Engineer: The target is a stress-response A/B barrel domain-containing protein from Pezizales: MPITHLVTFRLPPPTPAPSSLDSPSPTPAELLCSDFAALQHRCVRPDGTPYILNIRGGRNCSIEGLEQRGYTHTFVVEFASTEDRDYYVNEDPAHREFVGELVRAVVGGVDGVLVVDFEEGVY

The starting binder is a nanobody, numbered sequentially along its chain: QVQLQESGGGLVQPGGSLRLSCAASGTTLSKNVVGWYRQAPGKERELVASIVPYDLEDYAESVEGRFTISRDNVKNTLYLQMNSLKPEDTAMYYCRDHKSDSWGQGTQVTVSS

In silico complex, binder last:
Amino acid sequence: MPITHLVTFRLPPPTPAPSSLDSPSPTPAELLCSDFAALQHRCVRPDGTPYILNIRGGRNCSIEGLEQRGYTHTFVVEFASTEDRDYYVNEDPAHREFVGELVRAVVGGVDGVLVVDFEEGVY
Amino acid sequence: QVQLQESGGGLVQPGGSLRLSCAASGTTLSKNVVGWYRQAPGKERELVASIVPYDLEDYAESVEGRFTISRDNVKNTLYLQMNSLKPEDTAMYYCRDHKSDSWGQGTQVTVSS
């Protein structure tokens, strides 16, 4: 029973930075997204076993004009089972740390986050 | 049917304190994302404080350090302790249960300058 976990969120627009003459520093959005992607290896069971099958995401580049609530980024997290998803959401200390980082980074706090889970083929 | 009832608002002098309560029925707040919102005259409703997963608390910058959100799972009640109140905190305050997308009717807080 694989579970797909979608997280869509609203980040503020980038602040202009005087980085054109040096190697650019990562933006706050890029740092947050890097931290999200890093959960794939940081999230482990108590015995140290990784359990996330895949994480991928990016900045919203849709063209239809159907996103009108200001969401800027979406990530997709794949779990092999509901038990793995439940551990991620309820127990995992790396995820707990990231939730705090995410909520403080998004525009509007919890109103800036949309979460949808589904099981493939269940309509 | 979900019902949320706010109470505890009133008139207070700048620097004073109030504690808002939101009693819930028809939903169990203990595991839900919940929050307090406020709406000042002529302004949009804004999130003031929320309890998010892992019981983490999040606050609007304008109230951080002055307001504290909490809940009593036995009484199924959400609270907002408001200290060091400013005239800018004058608003109608609403509680929200995100799971049911339910709102209360609001309680007025007025901080006289």
């Amino acid at each position: 029973m694989p579970i797909t976990h979608l997280v869509t969120f609203r980040l503020p627009p980038p602040t202009p930075a005087p980085s054109s003459l040096d190697s650019p520093s990562p933006t706050p959005a890029e740092l947050l997204c890097s931290d999200f992607a890093a959960l794939q290896h940081r999230c482990v069971r108590p015995d140290g076993t990784p359990y996330i099958l895949n994480i991928r995401g990016g900045r919203n580049c849709s063209i239809e004009g159907l996103e009108q609530r200001g969401y800027t980024h979406t990530f997709v997290v794949e779990f092999a089972s509901t038990e793995d998803r439940d551990y991620y959401v309820n127990e995992d200390p790396a995820h707990r740390e990231f939730v705090g980082e995410l909520v403080r980074a998004v525009v509007g706090g919890v109103d800036g986050v949309l979460v949808v889970d589904f099981e493939e083929g269940v309509y | 049917q979900v019902q949320l009832q706010e109470s505890g608002g009133g008139l207070v002098q700048p620097g004073g304190s109030l504690r808002l309560s939101c009693a819930a029925s028809g939903t169990t707040l203990s595991k839900n994302v919940v929050g307090w919102y406020r709406q000042a005259p002529g302004k949009e409703r804004e999130l003031v404080a929320s309890i998010v997963p892992y019981d983490l608390e999040d606050y609007a910058e304008s109230v951080e350090g002055r307001f504290t959100i909490s809940r009593d799972n036995v009484k199924n009640t959400l609270y907002l302790q408001m200290n060091s109140l400013k005239p800018e905190d004058t608003a109608m305050y609403y509680c929200r249960d995100h799971k049911s997308d339910s709102w209360g009717q609001g309680t007025q807080v007025t901080v006289s300058s």

How does it sit?

Analyst: Structures and outcomes here are all computer predictions, with nothing measured in a lab. The nanobody's CDR2 lies against the target's helical stretch from Tyr88 to Val103. Its Val33 and Val52 meet target Val110, while its framework Tyr37 hydrogen-bonds to target Asp111 and its CDR3 Arg96 forms a salt bridge there. The target also has an Arg96.

Engineer: The first round is V52N, in CDR2, where valine rests on target Val103 and Val110. Would it be a stronger or weaker candidate?

Analyst: Far weaker, the prediction suggests, with no reliable docking. A polar amide probably suits those greasy valines poorly.

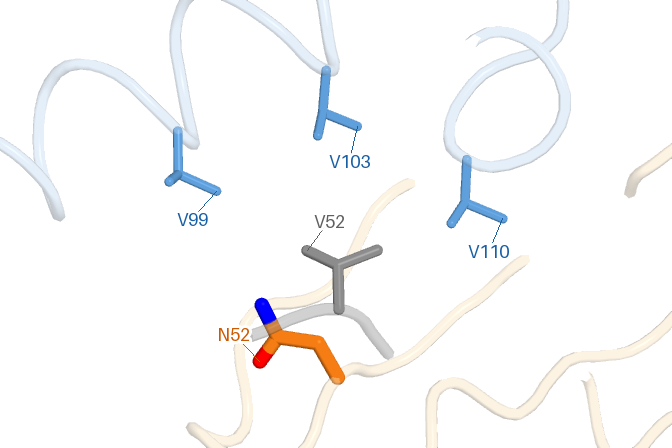
V52N, overlaid on the earlier pose near target Val99, Val103 and Val110, with the old side chain gray, the new orange and the target blue. Dashes in these pictures mark polar contacts in a single prediction; some don't hold up in repeat predictions, and the text doesn't count them.

Engineer: Binder Tyr54 hydrogen-bonds to target His95 and the backbone of Tyr88 and Val89, and contacts Asn90, Glu91, Arg96 and Val99. Should Y54S count as gaining binding?

Analyst: No, predicted binding drops steeply and the placement becomes uncertain. Serine keeps a hydroxyl but presumably cannot span the surface the ring covers.

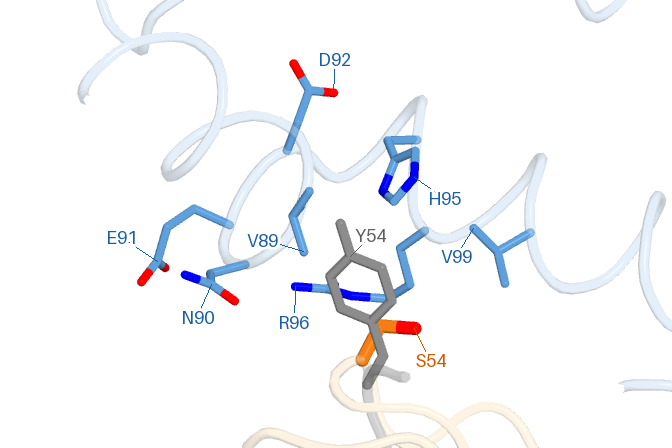
Y54S near target Val89, His95 and Arg96.

Engineer: S50D/Y54R/D58M changes that tyrosine and two CDR2 neighbours: Ser50, which grazes target Val110, and Asp58, which touches target Val103. Stronger or weaker?

Analyst: Weaker, as modelled. Binder Asp50 meets target Val110, and Met58 adds target Gly109. Arg54 bonds to the target backbone from Asn90 to Asp92 but sits near target Arg96, and binder Tyr37 loses Asp111. Charge repulsion may contribute, though no mutation is isolated.

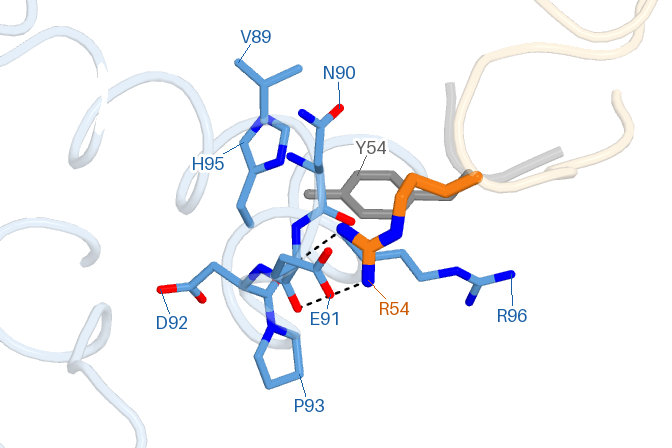
Y54R near target Asn90, Glu91, Asp92 and Arg96.

Engineer: V33L/Y54T/D58P alters the same tyrosine and aspartate, plus the CDR1 valine on target Val110. Would that be a stronger candidate?

Analyst: Much weaker, it seems, with no dependable predicted complex. Losing the ring could suffice, given Y54S, but the other mutations may matter too.

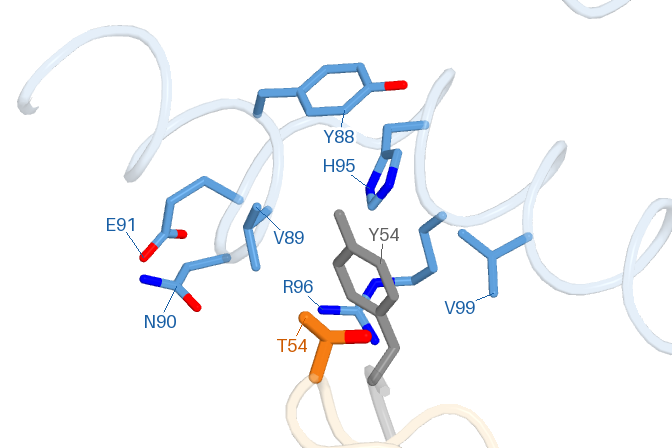
Y54T near target Val89, His95 and Val99.

Engineer: Does S50V, replacing only the serine that brushes target Val110, gain binding?

Analyst: No, it is predicted to lose some. Binder Val50 does nestle against Val110, so the contacts don't explain the loss. The starting design remains the best so far.

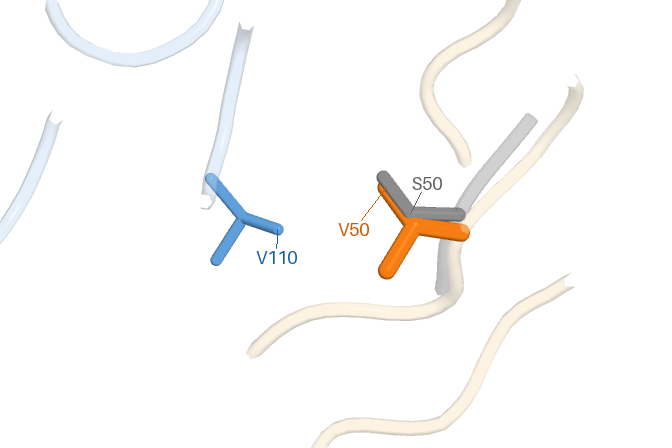
S50V beside target Val110.

Engineer: Y54F/L56F/D58E changes the tyrosine, the CDR2 leucine on target Val99 and the aspartate on target Val103. Which word fits, stronger or weaker?

Analyst: Stronger, by prediction, making it the best design so far. Binder Phe54 gives up the hydrogen bonds but stays on target Asn90, His95, Arg96 and Val99. Phe56 covers target Arg96, Val99 and Gly100, while Glu58 reaches target Gly109 and bonds to Val110's backbone. Binder Leu47 and His98 also meet Val110. Broader packing and longer reach plausibly help, but the mutations share the credit.

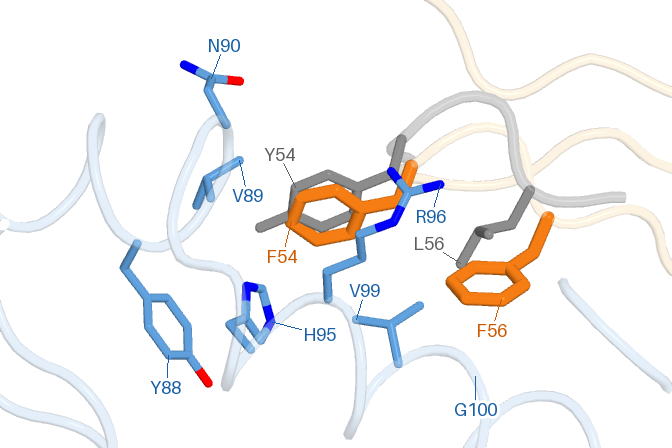
Y54F and L56F near target His95, Arg96, Val99 and Gly100.

Engineer: On that design, CDR2's Pro53 only skims target Val99. Would P53I be a stronger or weaker candidate?

Analyst: Stronger, according to the prediction. Binder Ile53 settles onto Val99, probably burying more hydrophobic surface. It joins the best design so far.

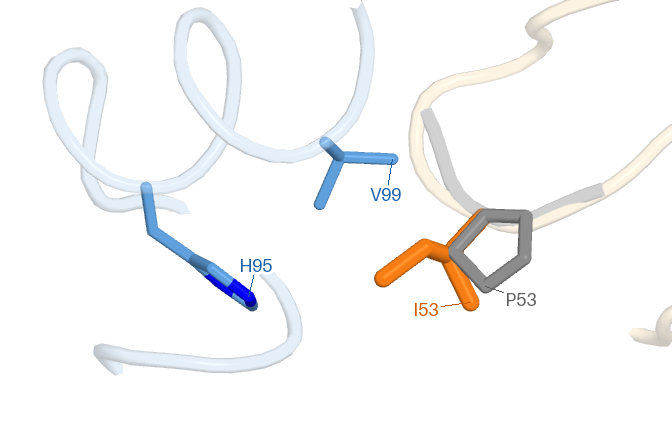
P53I near target His95 and Val99.

Engineer: S50P/F54Q/E58D replaces the serine by target Val110, the ring now lying across target Val89 to Val99, and the glutamate bonded to Val110's backbone. Is that a gain?

Analyst: No, a large predicted loss. Binder Pro50 touches Val110, and Gln54 bonds to the target backbone at Val89 and Asp92 but leaves His95 and Val99. Asp58 keeps only target Val103. Binder Val33 and Leu47 lose Val110, and Phe56 loses Val99. The new polar bonds apparently cannot replace so much packing.

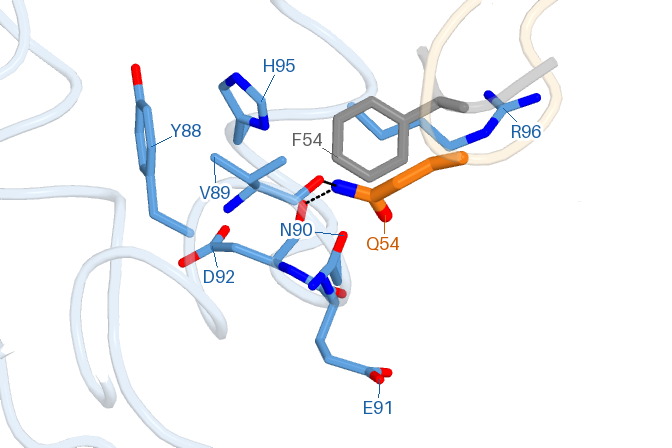
F54Q near target Val89, Asp92 and Arg96.

Engineer: And F54V, changing that same ring alone: stronger or weaker?

Analyst: Far weaker in the model. Binder Val54 scarcely reaches target Asn90 and Arg96, Phe56 comes off target Arg96 and Val99, and Leu47 leaves Val110. Being hydrophobic seems insufficient here; the ring probably helps seat its neighbours too.

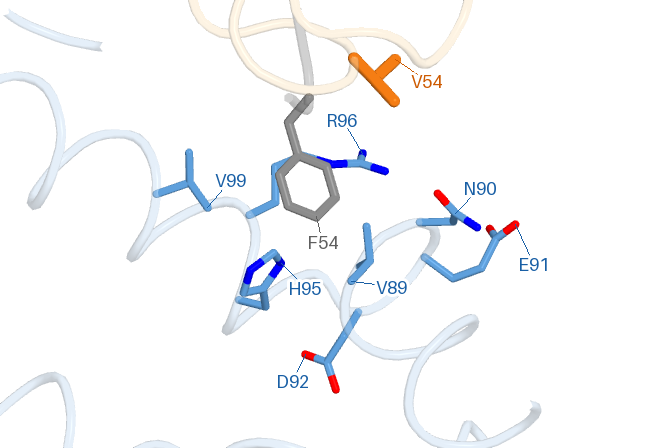
F54V near target Asn90 and Arg96.

Engineer: F54S/F56L/E58S swaps that ring, the ring over target Arg96, Val99 and Gly100, and the glutamate reaching Val110. Would it make a stronger candidate?

Analyst: A much weaker one is expected. Binder Ser54 holds only target Arg96, Leu56 keeps Val99 and Gly100, and Ser58 just grazes Val103. Binder Ser50 gains Val110, but Leu47 and His98 lose it. Together, the shorter side chains likely cover too little.

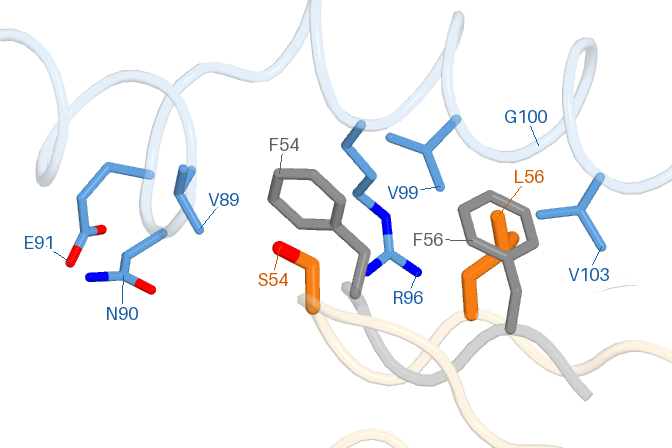
F54S and F56L near target Arg96, Val99 and Gly100.

Engineer: S50D/I53V/H98L changes the serine skimming target Val110, the isoleucine on target Val99 and the CDR3 histidine on Val110. Should it count as a gain?

Analyst: No, computed binding falls sharply. Without a trustworthy pose, the contacts cannot say which mutation is responsible.

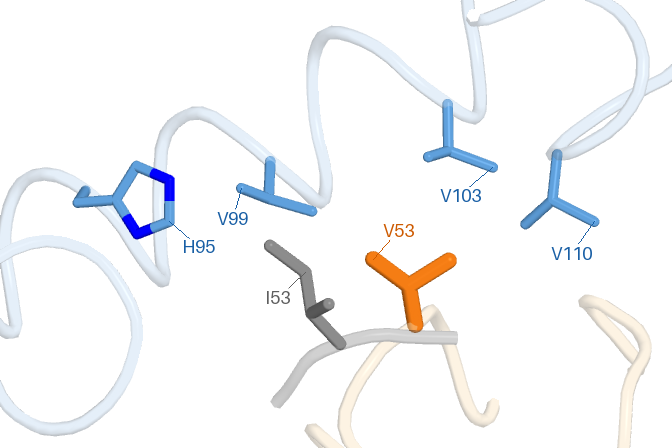
I53V near target His95 and Val99.

Engineer: Take S50D by itself, at that light contact with target Val110. Stronger or weaker?

Analyst: Far weaker by prediction, again without a settled pose, so it could account for the previous round. A carboxylate may be costly beside a hydrophobic valine, although the earlier S50D/Y54R/D58M did dock.

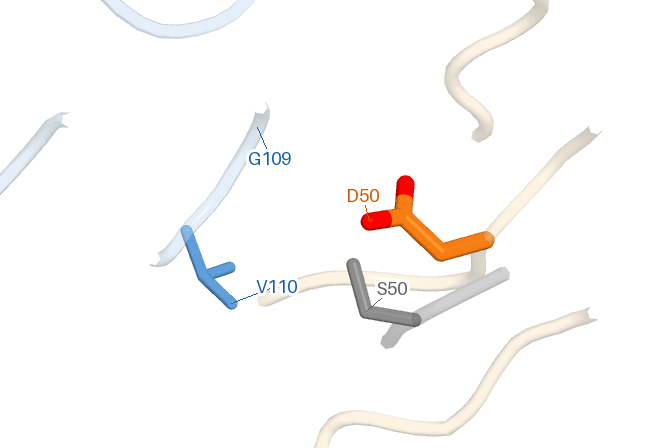
S50D near target Gly109 and Val110.

Engineer: V33W/F54Y/H98V replaces two residues on target Val110 and restores tyrosine against the Val89 to Val99 stretch. Would it be stronger or weaker?

Analyst: Much weaker, it appears, with no convincing modelled arrangement. Tyrosine docks in the starting design, so crowding by tryptophan is a reasonable but untested suspicion.

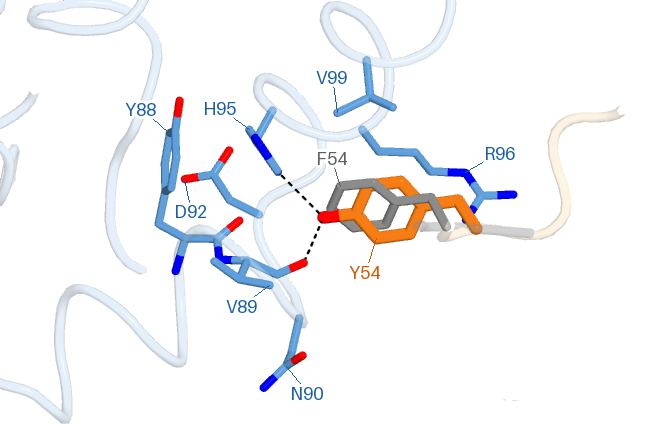
F54Y near target Tyr88, Val89 and His95.

Engineer: CDR1's Asn32 has no consistent contact with the target. Does N32Y gain binding?

Analyst: Yes, it is predicted to. Binder Tyr32 leans on target Val89 and hydrogen-bonds to Asn90. Its long ring and polar tip seem to suit that mixed edge of the site. This becomes the best design so far.

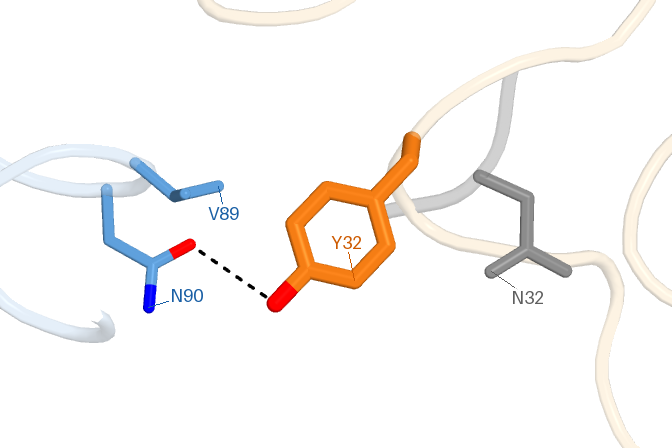
N32Y beside target Val89 and Asn90.

Engineer: H98K replaces the CDR3 histidine resting on target Val110. Stronger or weaker?

Analyst: Weaker, the model indicates. Binder Lys98 trades that contact for a salt bridge to target Asp111. Binder Arg96 already pairs with Asp111, so another charge may be worth less than the lost packing.

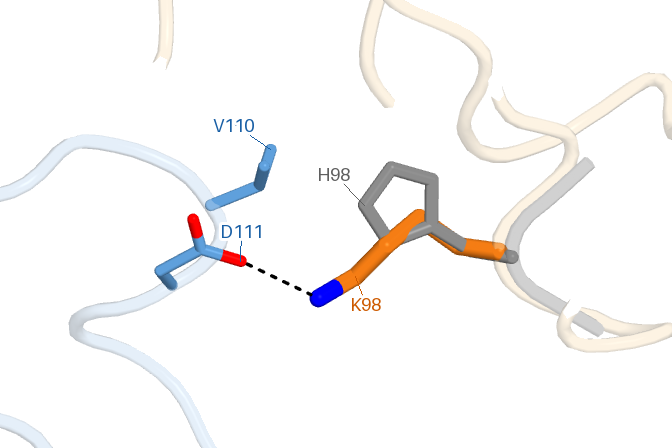
H98K near target Val110 and Asp111.

Engineer: Y32F/S50L/F54Y alters the tyrosine on target Val89 and Asn90, the serine now snug against Val110, and the ring at 54. Would that be a stronger candidate?

Analyst: Far weaker, as computed, with no reliable placement. Binder Phe32 lacks the hydroxyl for bonding to Asn90, and Leu50 may be too bulky, but their effects cannot be separated from Tyr54's.

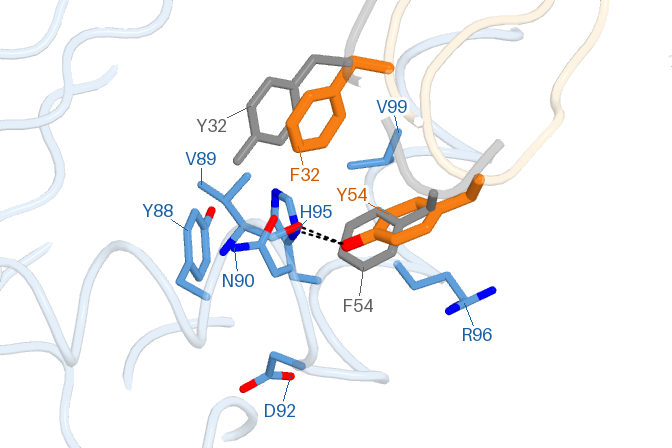
F54Y and Y32F near target Val89, Asn90 and His95.

Engineer: V52I/F54W/R96N changes the valine on target Val110, the same ring, and the binder arginine paired with target Asp111. Is it a gain?

Analyst: No, predicted binding suffers badly. Binder Trp54 keeps most of the ring's contacts and bonds to target Asn90's backbone, but Ile52 touches only lightly and Asn96 finds no lasting partner. Binder Ile53 shifts from target Val99 to Val89, which Tyr32 loses. Both the missing salt bridge and the rearranged packing could matter.

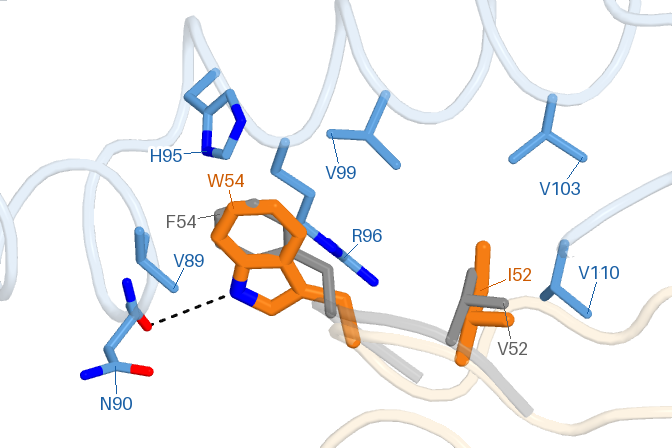
F54W and V52I near target Asn90, Val99 and Val110.

Engineer: S50R puts arginine in place of the serine against target Val110. Stronger or weaker?

Analyst: Far weaker, the prediction says. Binder Arg50 touches Val110 and forms a salt bridge with target Asp111, yet Tyr37 loses Asp111 and Val33 loses Val110. Every replacement tried here is larger than serine and accompanies a loss, suggesting little spare room.

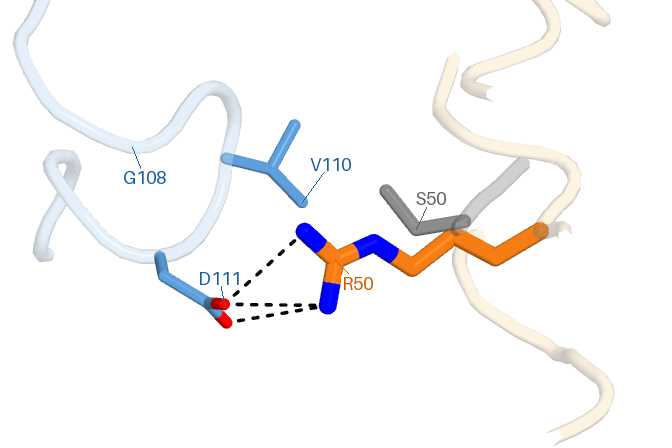
S50R near target Gly108, Val110 and Asp111.

Engineer: Which design is best overall?

Analyst: The one carrying N32Y/P53I/Y54F/L56F/D58E, with a confidently modelled interface and predicted binding far above the start: QVQLQESGGGLVQPGGSLRLSCAASGTTLSKYVVGWYRQAPGKERELVASIVIFDFEEYAESVEGRFTISRDNVKNTLYLQMNSLKPEDTAMYYCRDHKSDSWGQGTQVTVSS

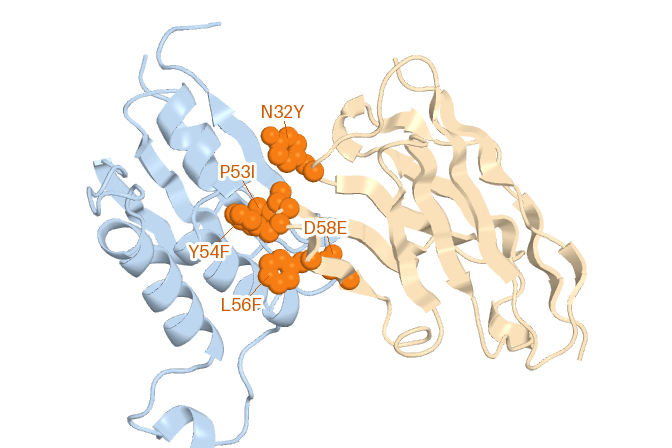
The final complex, target pale blue and binder pale orange, with side chains that differ from the start as orange spheres.

Engineer: So what does this target want from a binder?

Analyst: The predictions favor an aromatic ring at binder position 54, phenylalanine in the best design, spanning the target from Val89 to Val99. Beside it they favor hydrophobic Ile53 on target Val99, and Tyr32 for Val89 and Asn90. Phe56 on the target helix and Glu58 reaching Val110's backbone also belong, though they are supported only as a group with Phe54.

Around target Val110, they favor keeping the binder's nonpolar Val33, Leu47 and Val52, small Ser50 and the His98 ring, with binder Tyr37 and Arg96 holding target Asp111. They disfavor small side chains at 54, a polar amide at 52, bulk or charge at 50, and extra salt bridges to Asp111 that displace existing contacts.